Substitutions in a minibinder against a DUF4440 protein

The target was the DUF4440 domain-containing protein from Pseudomonas cremoricolorata.

Target sequence: MDTDIKRQLLNLERELLQPQTRRDPRKLDQLLADTFIEFTASGSTCNKPQAINALHSETPNERILENFHLQVLTPDVAVATYRCVQRDEHGAMVTSLRSSVWRLGVVGWQMVFHQGTRVDR

Starting minibinder: DEEEEEEVDEEDREFFEEMDRIFDRAFDKLAKEGGGGGPAFKIIGQIFLYQLRQQYLNRKRSDPDLDKDEFREFVKIELQVFVEVLRSLLKS

A model of the two together, with the target as the first chain:
């Protein structure tokens, strides 16, 4: 059971890193819970509409997911952590630690919380 | 351990201890409410606290004019919002 959930959520996290998904408000609406909250690396708190609007305006960037780990807290709540490797606006490689809380509902798994924090390598 | 102790002064250490105490109280409350709180939830909270600590240290490192007290209060608010997220998940 946990292995199947881990595979499902890994695939959803990878999808959320795709520029095509990040630019697509309809896909984001399906993947983010209406109560979604994000803490950004800059110290802002964003709700679902704010996050969707910010992603629509971002410059496309390749993001590589590494070291995915999942903890299942209940049959319908799980927390994912991973490292995200991408290039900043100057082309330098940056790494961040990401954590997400997912909840399984009627329409499937949706992300209810996300936090990104830059880390040194 | 990935992070630098040389960047943590006494004021920072006191702040991190305060964050730990706030989280511990909130976690105990969640456990009493009957929804929480096996070791996995405490581990998830520790991951969140680690990320907040790194956010603070990153900001302090990159912004010499950072108002430390204002940023520390903001981080406390984020911690409390995170605890409310956990509480809402446990009540469903």
């Amino acid at each position: 059971m946990d292995t199947d959930i881990k595979r499902q959520l890994l695939n959803l996290e990878r999808e959320l890193l795709q520029p095509q998904t990040r630019r697509d408000p309809r896909k984001l609406d399906q993947l983010l819970a209406d109560t979604f909250i994000e803490f950004t690396a800059s110290g802002s708190t964003c709700n679902k509409p704010q996050a969707i609007n910010a992603l629509h305006s971002e410059t496309p960037n390749e993001r590589i997911l590494e070291n995915f780990h999942l903890q299942v807290l209940t049959p319908d709540v799980a927390v994912a952590t991973y490292r995200c490797v991408q290039r900043d606006e100057h082309g330098a490689m940056v790494t961040s630690l990401r954590s997400s809380v997912w909840r399984l509902g009627v329409v499937g798994w949706q992300m209810v919380f996300h936090q990104g924090t830059r880390v040194d390598r | 351990d990935e992070e630098e102790e040389e960047e943590v002064d006494e004021e920072d250490r006191e702040f991190f201890e305060e964050m730990d105490r706030i989280f511990d109280r909130a976690f105990d409350k969640l456990a009493k409410e009957g929804g929480g709180g096996g070791p996995a939830f405490k581990i998830i909270g520790q991951i969140f606290l680690y990320q907040l600590r790194q956010q603070y240290l990153n900001r302090k490192r990159s912004d010499p004019d950072l108002d430390k007290d204002e940023f520390r209060e903001f981080v406390k608010i984020e911690l409390q919002v995170f605890v409310e997220v956990l509480r809402s998940l446990l009540k469903s």

All structures and binding effects described here were computed, and none was measured.

The first trial made F48L in the binder's second helix, where the phenylalanine lay against target F39, F113 and Q115. The result was a large predicted loss, and the substitution was dropped. The variant could not be placed reliably on the target. Leucine is hydrophobic too, so this aromatic patch probably needed the size or flat face of the ring.

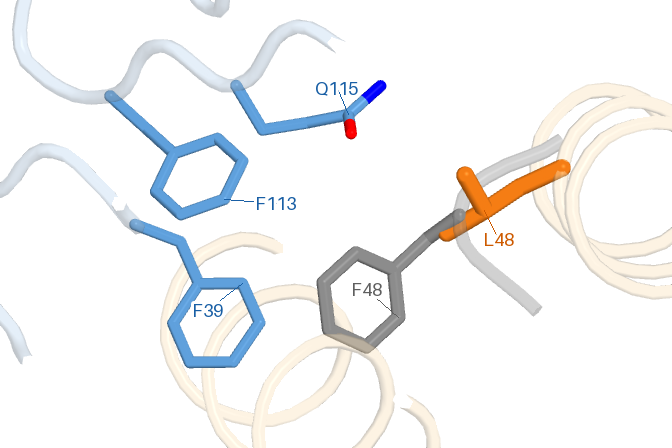
F48L beside target F39, F113 and Q115, with the old side chain gray, the new one orange and target residues blue. Dashes in these pictures mark polar contacts in a single prediction; only those that persist from model to model count as bonds in the text.

The second trial combined F48E+L52E+Q55R. Along the same helix from F48, L52 grazed target Q115 and Q55 hydrogen-bonded to the backbone of target T40. Predicted affinity was far lower. E48 formed a hydrogen bond to target S99, but the binder shifted and lost contacts with target L97. Placing a carboxylate where a ring had met aromatic residues was a likely cost, though it was not tested alone.

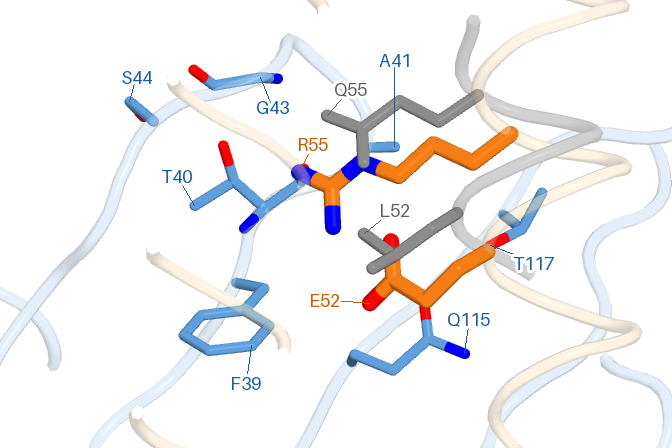
Q55R and L52E with target F39, T40, G43, Q115 and T117.

In Q55W+R59K+E78F, Q55 and R59 had been hydrogen-bonded to the target backbone at T40 and S42, while E78, in the third helix, rested on target F39. The variant scored far below the starting design. It had no dependable bound structure, leaving crowding by the two new rings as only a conjecture.

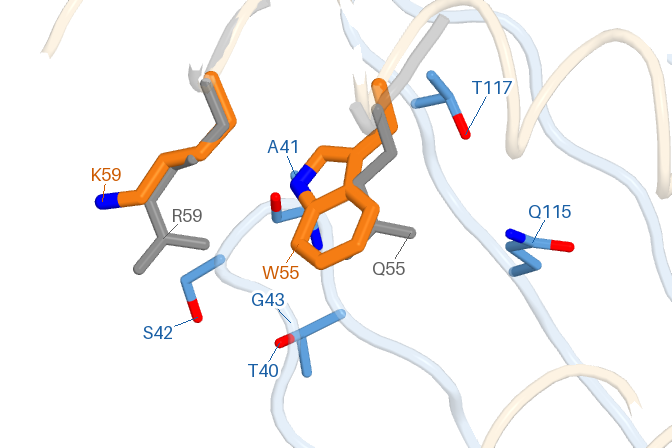
Q55W and R59K near target T40, A41 and S42, with the variant laid onto the earlier pose.

N58F replaced a second-helix asparagine that hydrogen-bonded to the backbone of target R118. This brought a large predicted gain, and the variant became the parent sequence, the best design so far and the basis for further trials. F58 lay against target R118 and V119, where a strand runs into a loop. Covering valine and the aliphatic stem of arginine was apparently worth more than the hydrogen bond, even with some contacts to target L97 lost elsewhere.

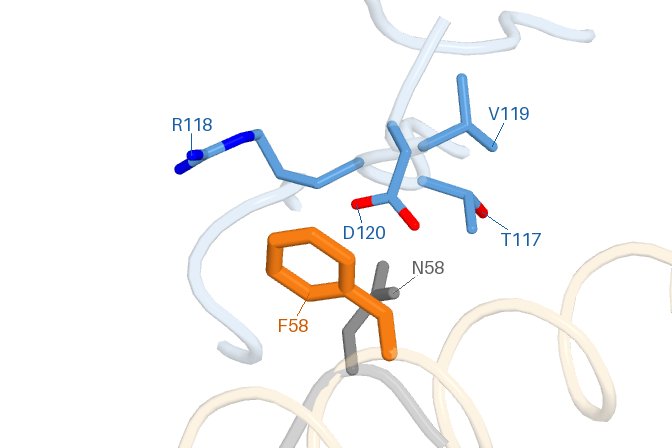
N58F beside target T117, R118, V119 and D120.

Next came Q51Y+F74H+E78L. Q51, in the second helix, hydrogen-bonded to target S99 and T117; F74 and E78, in the third, touched target G43 and F39. The variant was predicted to bind much more weakly. Y51 spread across the target strands and bonded to the R98 backbone, but gave up the bonds to serine and threonine. Tyrosine may have been too long to meet those hydroxyls, although the other substitutions could also have contributed.

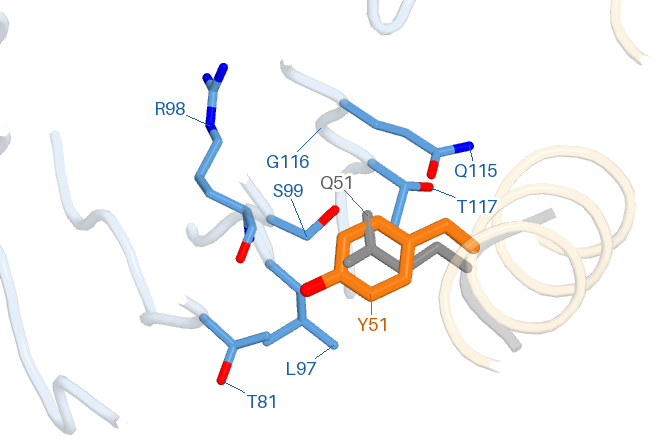
Q51Y among target L97, R98, S99, Q115 and T117.

R61M+E78H+L89V altered an arginine salt-bridged to target D120, the glutamate on target F39, and a third-helix leucine that touched target V101 and bonded through its backbone to target R103. A large predicted loss followed. M61 still touched the aspartate but had no charge to pair with it, and the shorter V89 met target V77 in place of its former partners. Either change could have outweighed the new bond from H78 to the target G43 backbone.

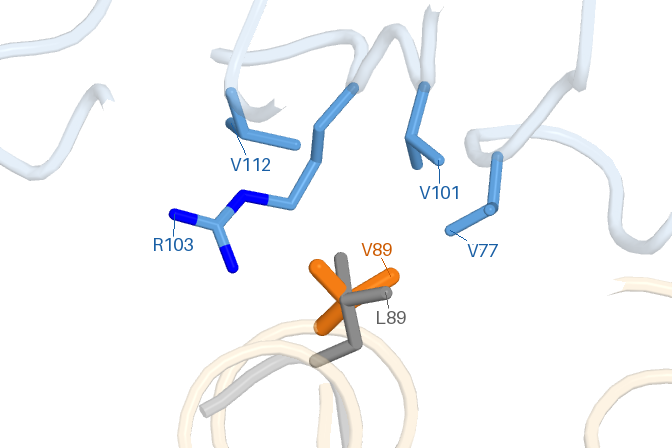
L89V with target V77, V101, R103 and V112.

Q51H+S62K+E78Q changed the glutamine bonded to target S99 and T117, a serine with no lasting target contact, and again the glutamate on target F39. Predicted affinity was higher, and all three substitutions entered the parent sequence. H51 kept both hydrogen bonds while lying against target L97, R98 and Q115. Q78 stayed on target F39, and K62 only brushed target D120. A compact polar ring at 51 and a neutral amide beside an aromatic residue both made chemical sense, but their effects were not separated.

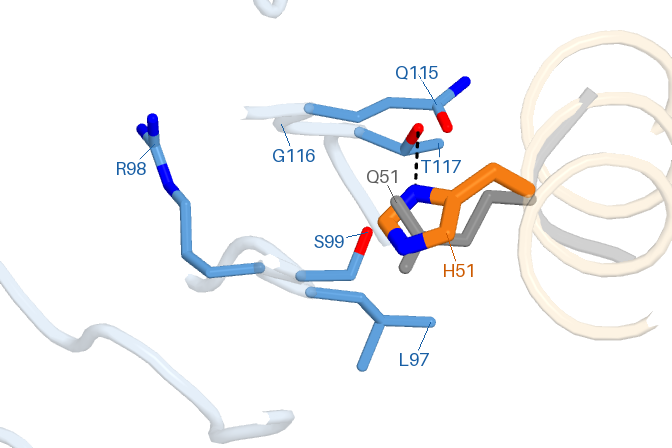
Q51H among target L97, R98, S99, Q115 and T117.

In I44L+R61K+R87K, I44 of the second helix had touched target L73 and V101, R61 had paired with target D120, and R87 had made no stable contact. The variant scored level with the parent sequence and was not retained. L44 met target L73 and V79, and K61 kept the salt bridge, so the chemistry at both sites was essentially preserved.

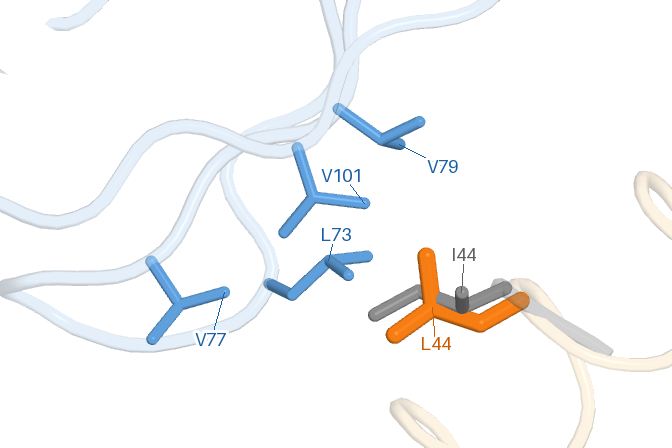
I44L with target L73, V77, V79 and V101.

Q54A+F58S+Q78H replaced residues lying on target L97, the target R118 to D120 stretch and target F39, respectively. The variant was predicted to bind more weakly. H78 added contacts with target T45 and the G43 backbone, but A54 scarcely reached the target and S58 lost its hold altogether. Given the earlier effect of N58F, removal of that ring was the likeliest cause.

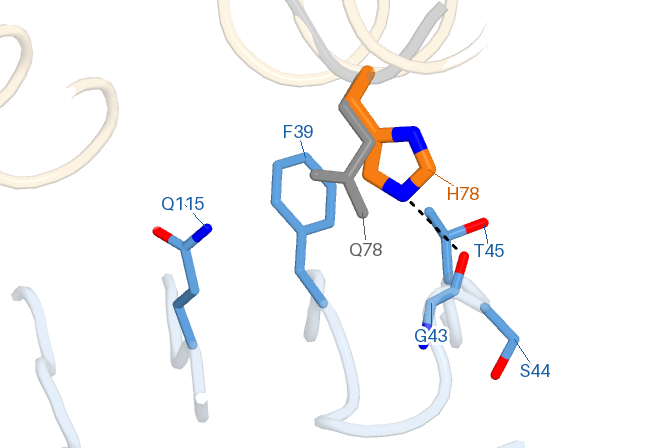
Q78H near target F39, G43 and T45.

A40G+F58L+L89M involved A40, on target L73, together with F58 and L89, the latter now against target V101, R103 and V112. It scored far below the parent sequence. G40 hardly met the target, L58 reached only target R118, and M89 lost the backbone bond to target R103. Packing thinned at both ends of the second helix, and glycine may also have made that helix less stable.

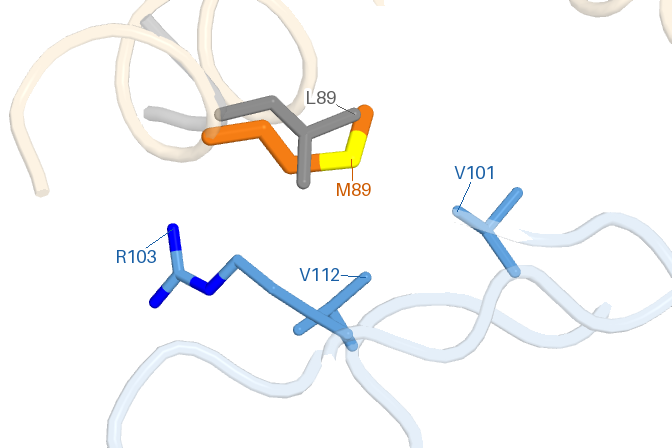
L89M with target V101, R103 and V112.

F23I+G37K+L49A changed one residue in the first helix and two in the second, none in steady contact with the target. The outcome was a predicted gain, and the parent sequence took up all three. K37 formed a salt bridge with target D76 and lay on target V77, although it also approached the like charge of target R103. I23 and A49 remained clear of the target. The lysine offered the most direct explanation, but effects of the other two on the binder's fold could not be excluded.

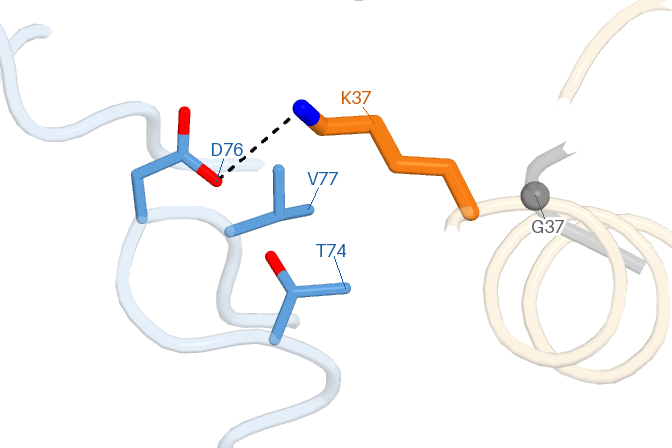
G37K near target T74, D76 and V77.

F82P+L89Y+S92H targeted no new surface: F82 lay on target F39 and F113, L89 on target V77, R103 and V112, and the terminal S92 just reached target R103. Predicted affinity was much lower, with no trustworthy placement of the binder. Proline may have disrupted the third helix, and tyrosine may have been too bulky for the leucine's site.

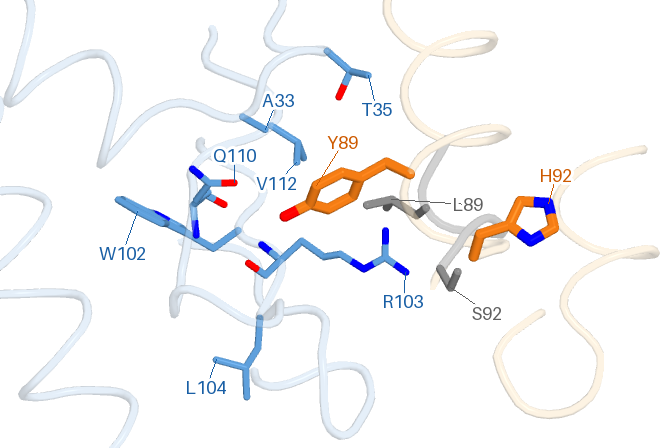
L89Y and S92H near target T35, R103 and V112, with the variant laid onto the earlier pose.

In G45K+R61K+K91Q, G45 had no steady target partner, R61 paired with target D120, and the backbone of K91, in the binder's tail, bonded to target R103. The predicted loss was large. K61 kept the salt bridge, but Q91 left the target and the unchanged K37 lost its contacts. Since R61K had been tolerated before, the other two substitutions were more suspect, though the contacts did not clearly explain so large an effect.

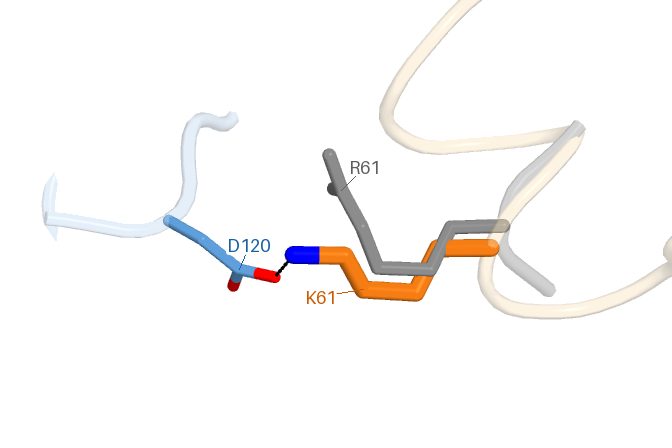
R61K beside target D120.

Q54A+Q55D+R61K changed Q54, on target L97, Q55, which now only skimmed the target, and the salt-bridging R61. Predicted affinity was about the same, and the parent sequence stood. A54 made only glancing contacts, D55 touched target T117, and K61 again paired with target D120. This tolerance of Q54A suggested that it had not driven the earlier loss with F58S and Q78H.

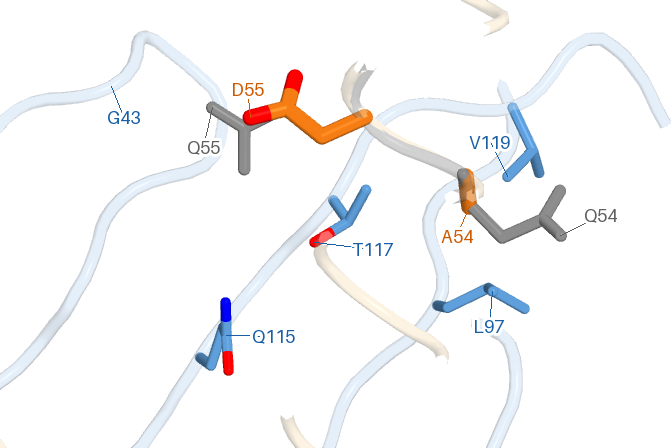
Q54A and Q55D with target G43, L97, Q115, T117 and V119.

D1S replaced the binder's first residue, which had no stable contact with the target. There was no appreciable predicted change, and it was not carried forward. Serine likewise stayed off the interface.

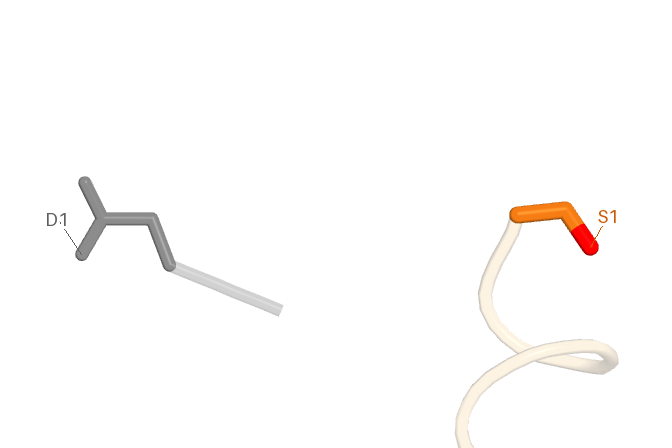
D1S, with the old binder laid onto the new pose and no target residue close enough to draw.

K37Q+Q54Y+Q78W replaced the lysine paired with target D76 and the glutamines on target L97 and F39. The variant was predicted to bind far more weakly. Q37 could not form the salt bridge. Y54 and W78 both found additional target contacts, but H51 no longer packed against target T117, nor F58 against target V119. The larger rings may have displaced better-fitting neighbors.

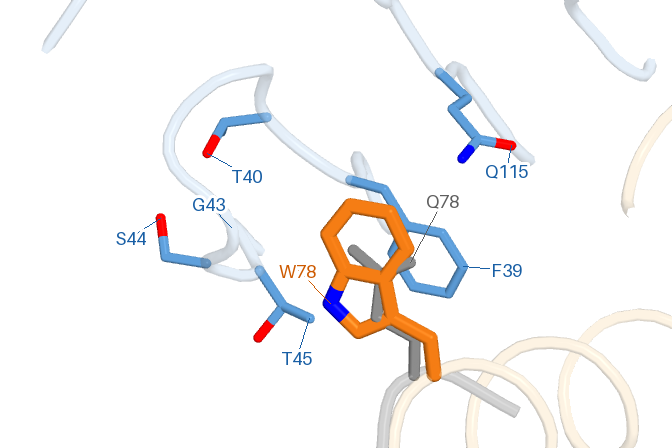
Q78W near target F39, G43 and T45.

In G34L+F82L+L90F, only F82 had steadily touched the target, at F39 and F113. The variant scored about even with the parent sequence and was set aside. L82 kept both partners, suggesting that this position did not require a ring. K37 lost its salt bridge while binder F41 gained contacts with target L73, T74 and V77, so the charge pair seemed dispensable or was compensated.

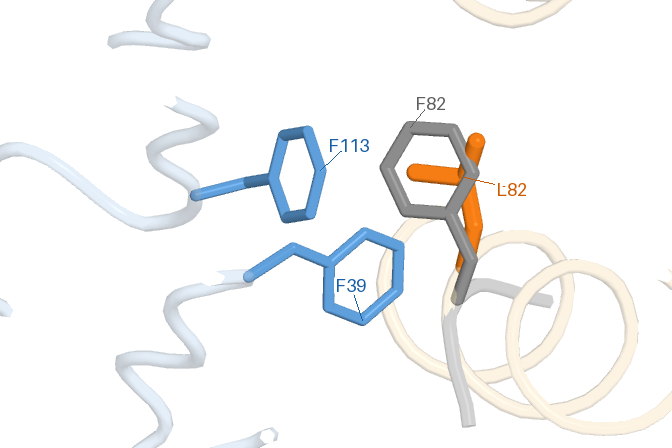
F82L beside target F39 and F113.

I44L was also tried alone, replacing the isoleucine on target L73 and V101. Predicted affinity was essentially unchanged, and isoleucine was kept. L44 retained those partners and added target V79, so this hydrophobic patch appeared to accept either shape.

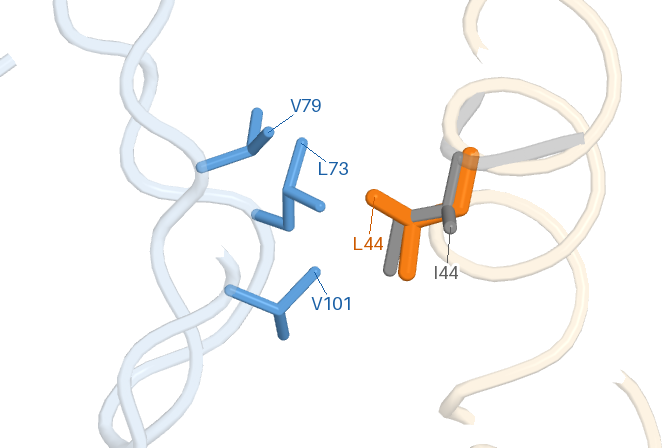
I44L with target L73, V79 and V101.

The best design carried F23I+G37K+L49A+Q51H+N58F+S62K+E78Q. It was predicted to bind much more tightly than the starting design, with a confidently modelled interface.

Final minibinder: DEEEEEEVDEEDREFFEEMDRIIDRAFDKLAKEGGGKGPAFKIIGQIFAYHLRQQYLFRKRKDPDLDKDEFREFVKIQLQVFVEVLRSLLKS

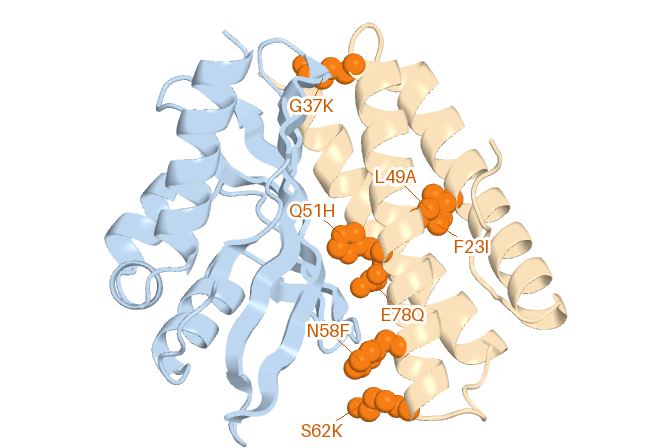
The final complex, with the target pale blue, the binder pale orange and side chains that differ from the start as orange spheres.

The predictions favored two binder helices laid across the target's strands, with phenylalanine at binder position 48, against target F39, and at 58, against target R118 to D120. These two had the firmest evidence, each from a single substitution. Hydrophobic residues at binder positions 40, 43, 44 and 47 covered the surface around target L73 and V79, while 81, 82, 85 and 89 covered target I37, F39, V112 and F113. Leucine was tolerated at 44 and 82, and every variant that replaced it at 89 scored lower.

The polar preferences were less certain, because they came from combined substitutions. The favored binder residues were histidine at 51, bonded to target S99 and T117, arginine or lysine at 61, paired with target D120, glutamine at 78, and possibly lysine at 37, near target D76. The predictions argued against smaller or charged residues at 48, smaller ones at 58, tyrosine at 51, rings at 78 and proline in the third helix. Extra contacts at a substituted position did not in themselves foretell a predicted gain.